Researcher: The target is the repressor LexA from the Bacteroidota/Chlorobiota group: MKRIEIHKIDVSSSLPIPYADEGIRAGFPSPAQDYMEQAIDLNKELIKHPASTFFGRVVGDSMRDEGIEEGDILVIDKSLELQDDDLAVCFIDGDFTVKRVRIEPNAVWLIPANPKYSLIKVTKENEFIVWGIVTYTIKKNRRKR

The starting minibinder is: MNIKELSKAIREMPIEEFLKLFKELFGMSVEDFFKRYNKGELPQKELIKIMKKSPAYKKLAPNIKSSLETAFFNFVVNRGNSIYYKLLEEKEKQ

Computed backbone of the complex, before any changes:
Amino acid sequence: MKRIEIHKIDVSSSLPIPYADEGIRAGFPSPAQDYMEQAIDLNKELIKHPASTFFGRVVGDSMRDEGIEEGDILVIDKSLELQDDDLAVCFIDGDFTVKRVRIEPNAVWLIPANPKYSLIKVTKENEFIVWGIVTYTIKKNRRKR
Amino acid sequence: MNIKELSKAIREMPIEEFLKLFKELFGMSVEDFFKRYNKGELPQKELIKIMKKSPAYKKLAPNIKSSLETAFFNFVVNRGNSIYYKLLEEKEKQ
């Protein structure tokens, strides 16, 4: 059962896209054109280590309980060293999923995004693999019904 | 030393010292390890057995609760993987 489709990145082309330098203000908004200062290239913005960065496309609703839904894109860097409080793509006891990792003096915990689910304490009885660190989640807000 | 302090020590260890530790723990270089590990040829349970038998791990064992051996394994392998991808990146610049 696939939860995340892993894809290699392609940084061979450049795509600068205009962005609003001043942001969008609450109350009486102005046109974004009035604040266009420069373009950004999302590959350059999101991909710091091209050889170790992958996109994860979320498939189906199997990750919904982690707050990650179908169509969301994860930016995953395998060259980053795990630190306390990182969001990581993990393999845990047959599940390939996303967890926040808490490192305490005498325990390592996997924290689900959905508070309905219990924390998982990593023990010698777990098959536990940190596959990569999630640096960005790109939320797909417009969904099929 | 607790597991949080061990994770920091593994992350901050000088790279040459870490590479030596990695080879002492697993009996192979980082490059050889990850070529096989990423293909699924090295089961985690067998690697943990190898790690636990190593002289380097036996020196650390009083500081690592048995319940935390999997976490320690992951800290070491995670840094090894980081180094492996940096090596791949350097080759692509050639």

Modeller: Every structure and outcome here comes from prediction, not from measurement.

Researcher: What does E69D+E92D do in the binder's sixth helix?

Modeller: Predicted affinity falls sharply. Glu69 has no steady contact and Glu92 only grazes the target's Ala51, yet with both shortened, the binder cannot be placed reliably. The contacts don't explain this.

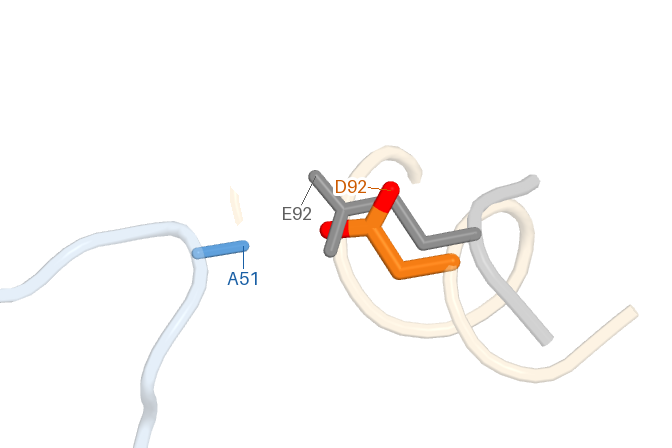
E92D near target Ala51, with the old side chain gray, the new one orange and the target blue. Here and below, any dashes link polar atoms that lie close in one sampled model; the description keeps to bonds found in a majority of the models.

Researcher: And N2D+S82N, again on the starting design?

Modeller: By the model, it is far less likely to bind. Binder Asn2 originally rests on target Pro105, while Ser82 in helix 6 hydrogen-bonds to the backbone of target Ser79. With an added charge at one site and added bulk at the other, no dependable complex emerges. Either could be responsible.

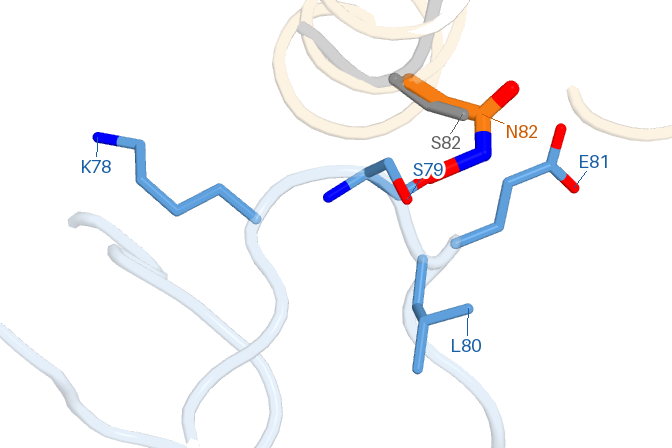
S82N beside target Lys78, Ser79, Leu80 and Glu81.

Researcher: What about Y37W+E92R?

Modeller: Predicted affinity rises, making this the best design so far. In helix 3, Tyr37 hardly reaches target Ile129, whereas tryptophan packs against it, plausibly because the broader ring covers more of that hydrophobic side chain. Arg92, like the glutamate, only brushes target Ala51. Binder Asn81 and Glu89 also gain hydrogen bonds to the target backbone at Lys78 and Ala51. Neither replacement can take sole credit, and both carry forward.

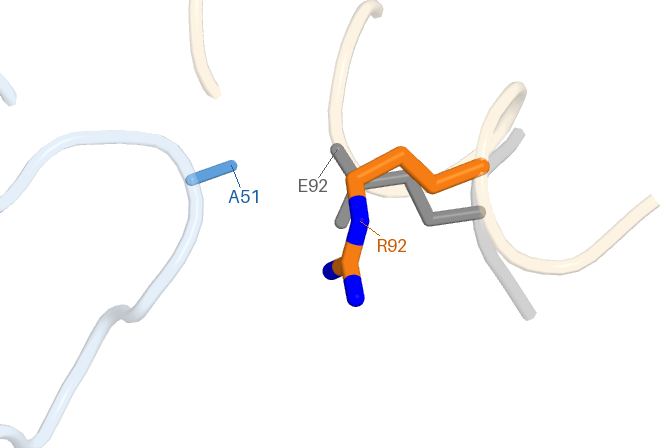
E92R near target Ala51.

Researcher: On that design, how does S82E+R92L fare?

Modeller: Predicted affinity drops steeply. Ser82 had its hydrogen bond to target Ser79, Arg92 had little contact, and the new binder has no trustworthy placement. Glutamate is longer than serine and cannot donate a hydrogen bond as the hydroxyl can, which may matter here.

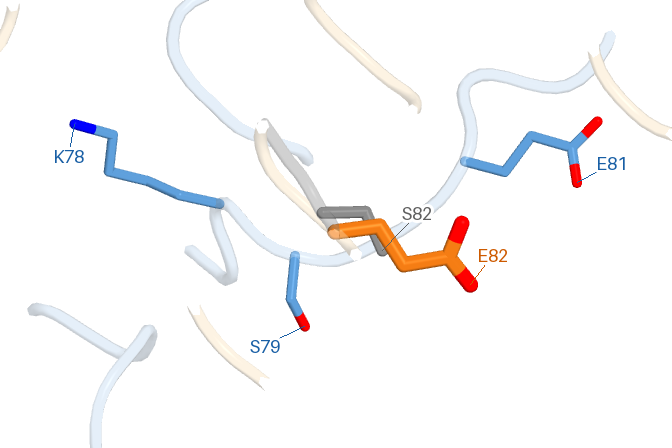
S82E beside target Lys78, Ser79 and Glu81.

Researcher: And I64F+S82Q?

Modeller: The model makes binding much less likely. Ile64, in a binder loop, has no lasting target contact, so the direct interaction at stake is again Ser82 with target Ser79. Glutamine can donate a hydrogen bond but may be too long, though the resulting complex is too uncertain to confirm that.

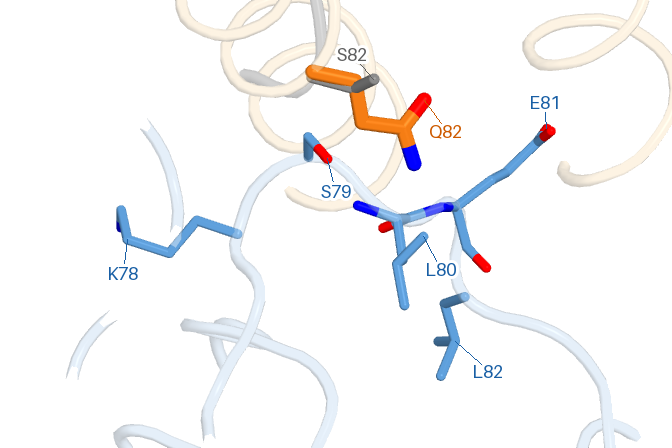
S82Q beside the target stretch from Lys78 to Leu82.

Researcher: What happens with S67T+A71K in helix 6?

Modeller: Predicted affinity is essentially unchanged, so neither is kept. Lys71 retains alanine's packing on target Val108 and adds a hydrogen bond to the backbone of Val122. Binder Thr67 loses serine's faint contact with target residues 122 to 124. Other contacts come and go, so gains and losses may cancel.

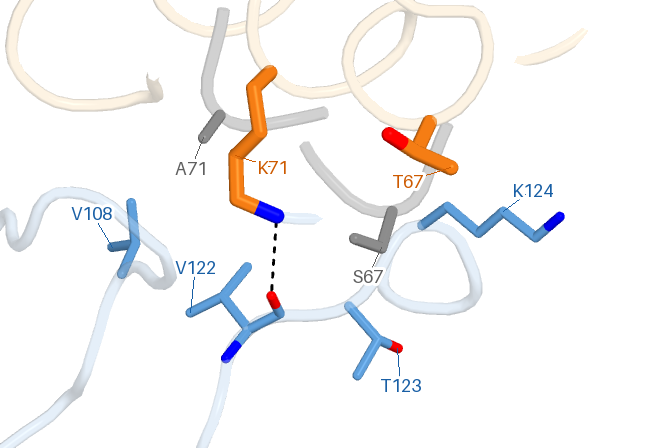
A71K and S67T with target Val108, Val122, Thr123 and Lys124.

Researcher: How about N2K+L68R?

Modeller: There is a large fall in predicted affinity. Lys2 still rests on target Pro105, and Arg68 trades leucine's packing on target Asn106 for a hydrogen bond. Despite some new contacts, binder Ile3 leaves target Val108, and binder Arg11 leaves target Glu81 and Gln83. A new polar bond may be poor compensation for lost packing.

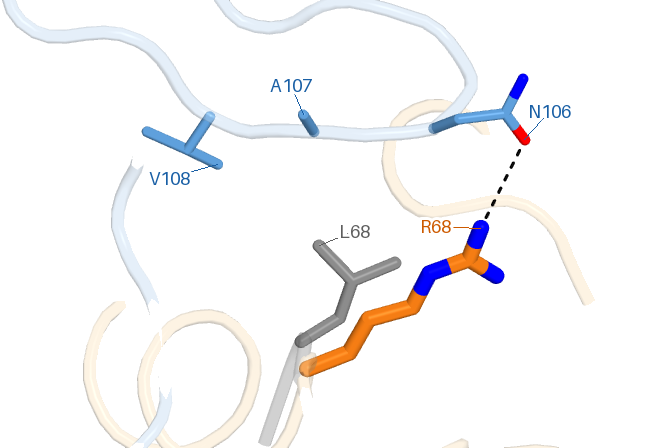
L68R near target Asn106, Ala107 and Val108.

Researcher: What does R11Q+S66N do?

Modeller: It is less likely to bind, by the model. Arg11 in helix 1 lies against target Glu81 and Gln83, while the shorter, neutral glutamine bonds to the backbone of Leu82 instead. Binder position 66 only skims target Lys124 either way. Binder Leu68, Thr70 and Ala71 also lose packing, which may contribute.

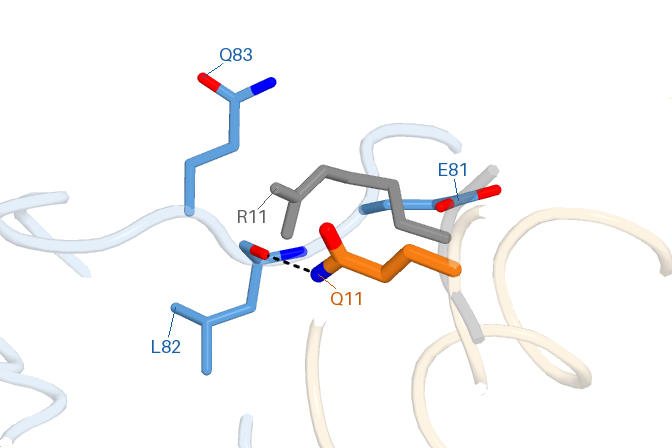
R11Q with target Glu81, Leu82 and Gln83.

Researcher: And N2T+Q44K?

Modeller: Predicted affinity falls a long way. Thr2 keeps the contact with target Pro105. In helix 4, Gln44 hydrogen-bonds to the target backbone at Phe128, in a strand, but lysine bonds at Asn126, in the adjoining loop. Binder Thr70 also comes off Phe128, suggesting a poorer fit along that strand.

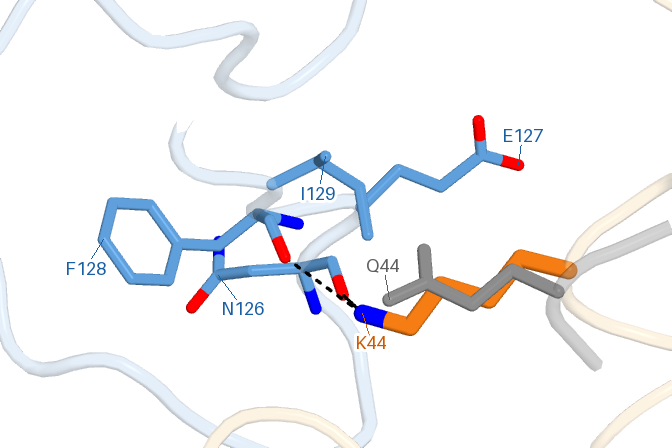
Q44K beside target Asn126, Glu127, Phe128 and Ile129.

Researcher: What comes of I3L+F75I?

Modeller: Binding becomes far less likely in the model. Leu3 keeps the backbone hydrogen bond to target Pro105, but its packing shifts from Asn106 and Val108 to Ile103. Binder Phe75 lies against target Leu82 and Ile103, whereas isoleucine makes no stable contact. Being hydrophobic may not suffice without the ring's reach.

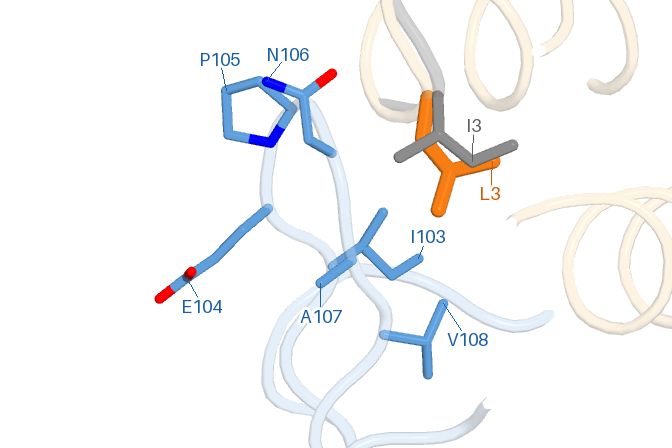
I3L beside the target segment from Ile103 to Val108.

Researcher: How does L19K+N81T fare?

Modeller: Predicted affinity goes up, and both join the best design so far. Position 19, in helix 2, has no steady target contact before or after. Thr81 packs against target Lys78 where asparagine bonded to its backbone. Binder Ser82, Tyr85 and Lys86 gain packing on target Glu81, Phe54 and Ser79, respectively, so a more compact residue at 81 may let the helix settle.

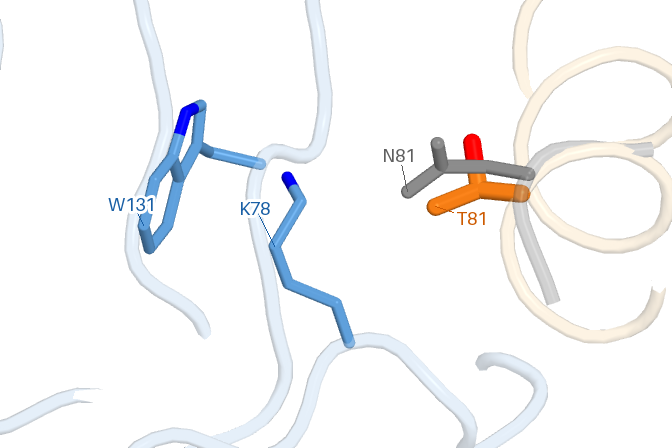
N81T with target Lys78 and Trp131.

Researcher: What about N2R+E89G?

Modeller: Predicted affinity falls. Arg2 keeps target Pro105 and adds Asn106. Binder Glu89 packs against target His49 and Ala51 and bonds to the latter's backbone, while glycine scarcely reaches Ala51. Removing that side chain may cost both contact and helix stability.

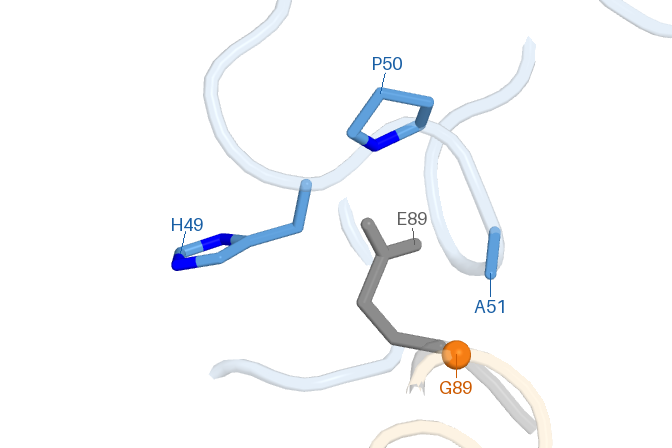
E89G near target His49, Pro50 and Ala51.

Researcher: And N78S+T81S?

Modeller: This is more likely to bind, by the model, and becomes the best design so far. Ser78 gives up asparagine's packing on target Glu81 and Leu82 but keeps the hydrogen bond to the Leu82 backbone. Ser81 exchanges threonine's packing on target Lys78 for a bond to its backbone. Small hydroxyl side chains seem to suit a helix lying against this loop, though their separate effects are unknown.

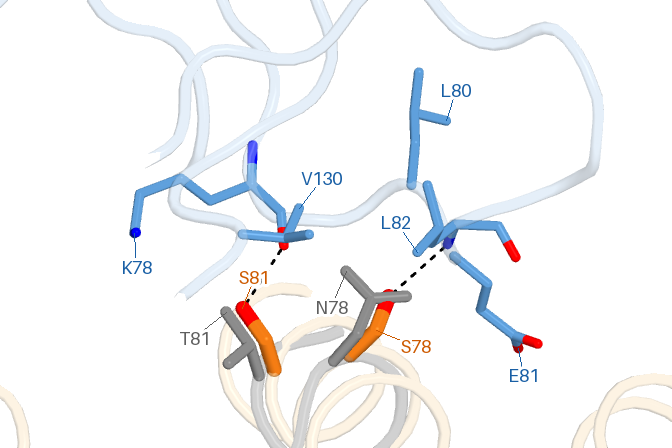
N78S and T81S with target Lys78, Glu81, Leu82 and Val130.

Researcher: From there, what does Q44K+S78F do?

Modeller: Predicted affinity plunges. Gln44 and Ser78 had bonded to the target backbone at Phe128 and Leu82, and now no arrangement is convincing. Phenylalanine lacks the hydroxyl and may crowd the loop, but Q44K has already appeared in a much poorer design.

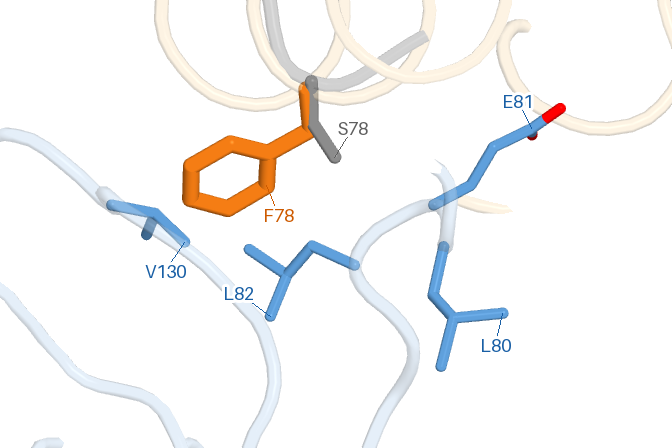
S78F laid onto the earlier design's pose, near target Leu80, Glu81, Leu82 and Val130.

Researcher: How about K45L+Y85K?

Modeller: The model finds it much less likely to bind. Lys45 in helix 4 has no persistent contact, whereas Tyr85 lies against target Ser52, Lys78 and Ser79. The new binder's position is unresolved, perhaps because flexible lysine cannot supply the ring's flat surface.

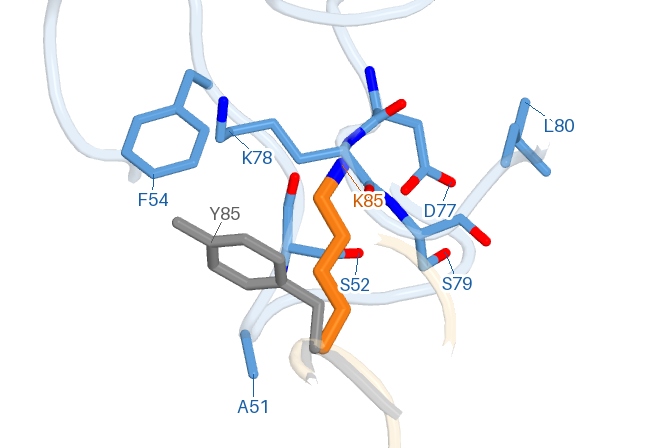
Y85K laid onto the earlier design's pose, near target Ser52, Phe54, Lys78 and Ser79.

Researcher: And K45A+Y85D?

Modeller: Predicted affinity again falls heavily, with no reliable complex in place of the tyrosine's packing. Since both charges fare poorly, losing the ring is a reasonable explanation, although binder Lys45 changes in both designs too.

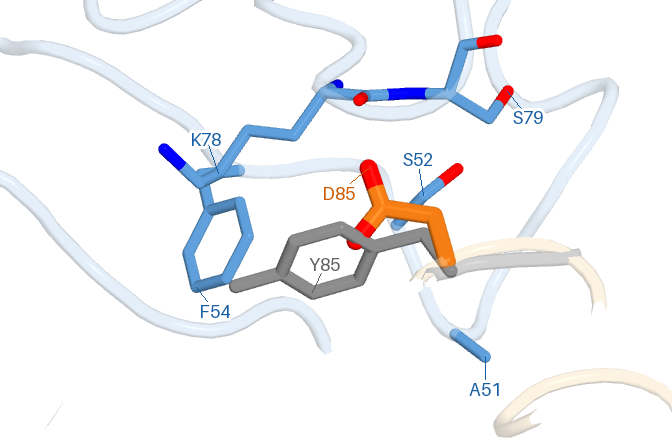
Y85D laid onto the earlier design's pose, near target Ser52, Phe54, Lys78 and Ser79.

Researcher: What happens with I3S+N74F?

Modeller: Modelled affinity is far lower. Ser3 keeps the backbone bond to target Pro105 and adds one to Glu104, but loses isoleucine's packing on Asn106 and Val108. Phe74 packs against target Val122 and Phe128, without asparagine's hydrogen bonds to the backbone of Phe128 and Val130. The pair probably removes a useful hydrophobic contact and a useful polar one together.

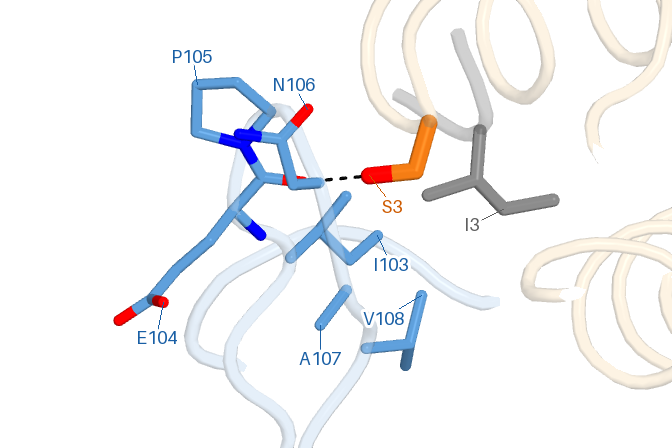
I3S beside the target segment from Ile103 to Val108.

Researcher: What about R79Y+S82N?

Modeller: By the model, binding is much less likely. Arg79 had formed a salt bridge with target Glu81, which neutral tyrosine cannot make, and Ser82 had bonded to target Ser79. The binder cannot be placed with confidence, as in every design replacing Ser82, so the salt bridge's own worth remains unclear.

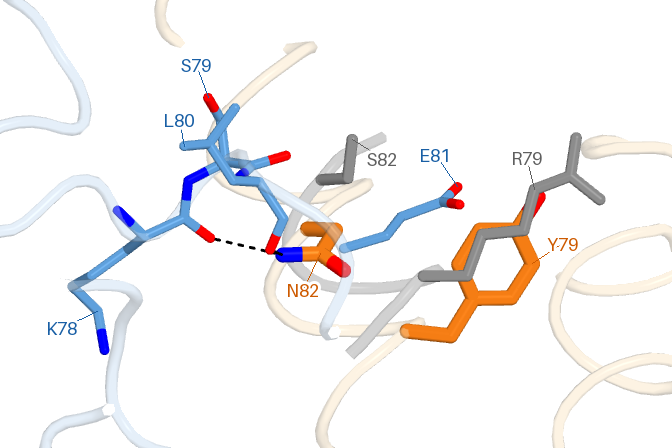
S82N and R79Y with target Lys78, Ser79, Leu80 and Glu81.

Researcher: Which design is best overall?

Modeller: The one carrying L19K+Y37W+N78S+N81S+E92R, with predicted affinity far above the starting design's: MNIKELSKAIREMPIEEFKKLFKELFGMSVEDFFKRWNKGELPQKELIKIMKKSPAYKKLAPNIKSSLETAFFNFVVSRGSSIYYKLLEEKRKQ

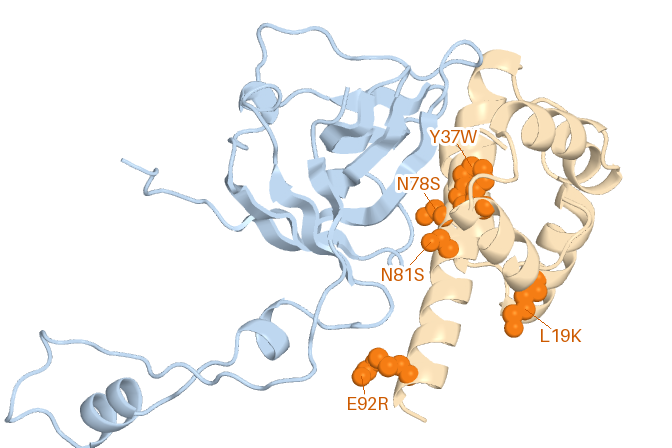
The final complex, with the target pale blue, the binder pale orange and side chains that differ from the start as orange spheres.

Researcher: What does this target want from a binder?

Modeller: The predictions favor compact polar side chains on helix 6 that hydrogen-bond to the target's backbone: Ser78, Ser81 and Ser82 along the target loop from Lys78 to Leu82, and Asn74 at target Phe128 and Val130. Binder Gln44 and Glu89 add similar bonds.

Around these, they favor hydrophobic or aromatic packing: Ile3 on target Val108, Trp37 on target Ile129, Phe75 on target Leu82 and Ile103, and Tyr85 on target Ser52, Lys78 and Ser79. Arg79 supplies a positive charge opposite target Glu81.

Because the replacements come in pairs, these preferences are inferences. The predictions argue against enlarging binder Ser82, putting bulky rings at 74 or 78, placing lysine at 44, removing the rings at 75 or 85, and trading the packing at 3, 11 or 68 for an extra hydrogen bond.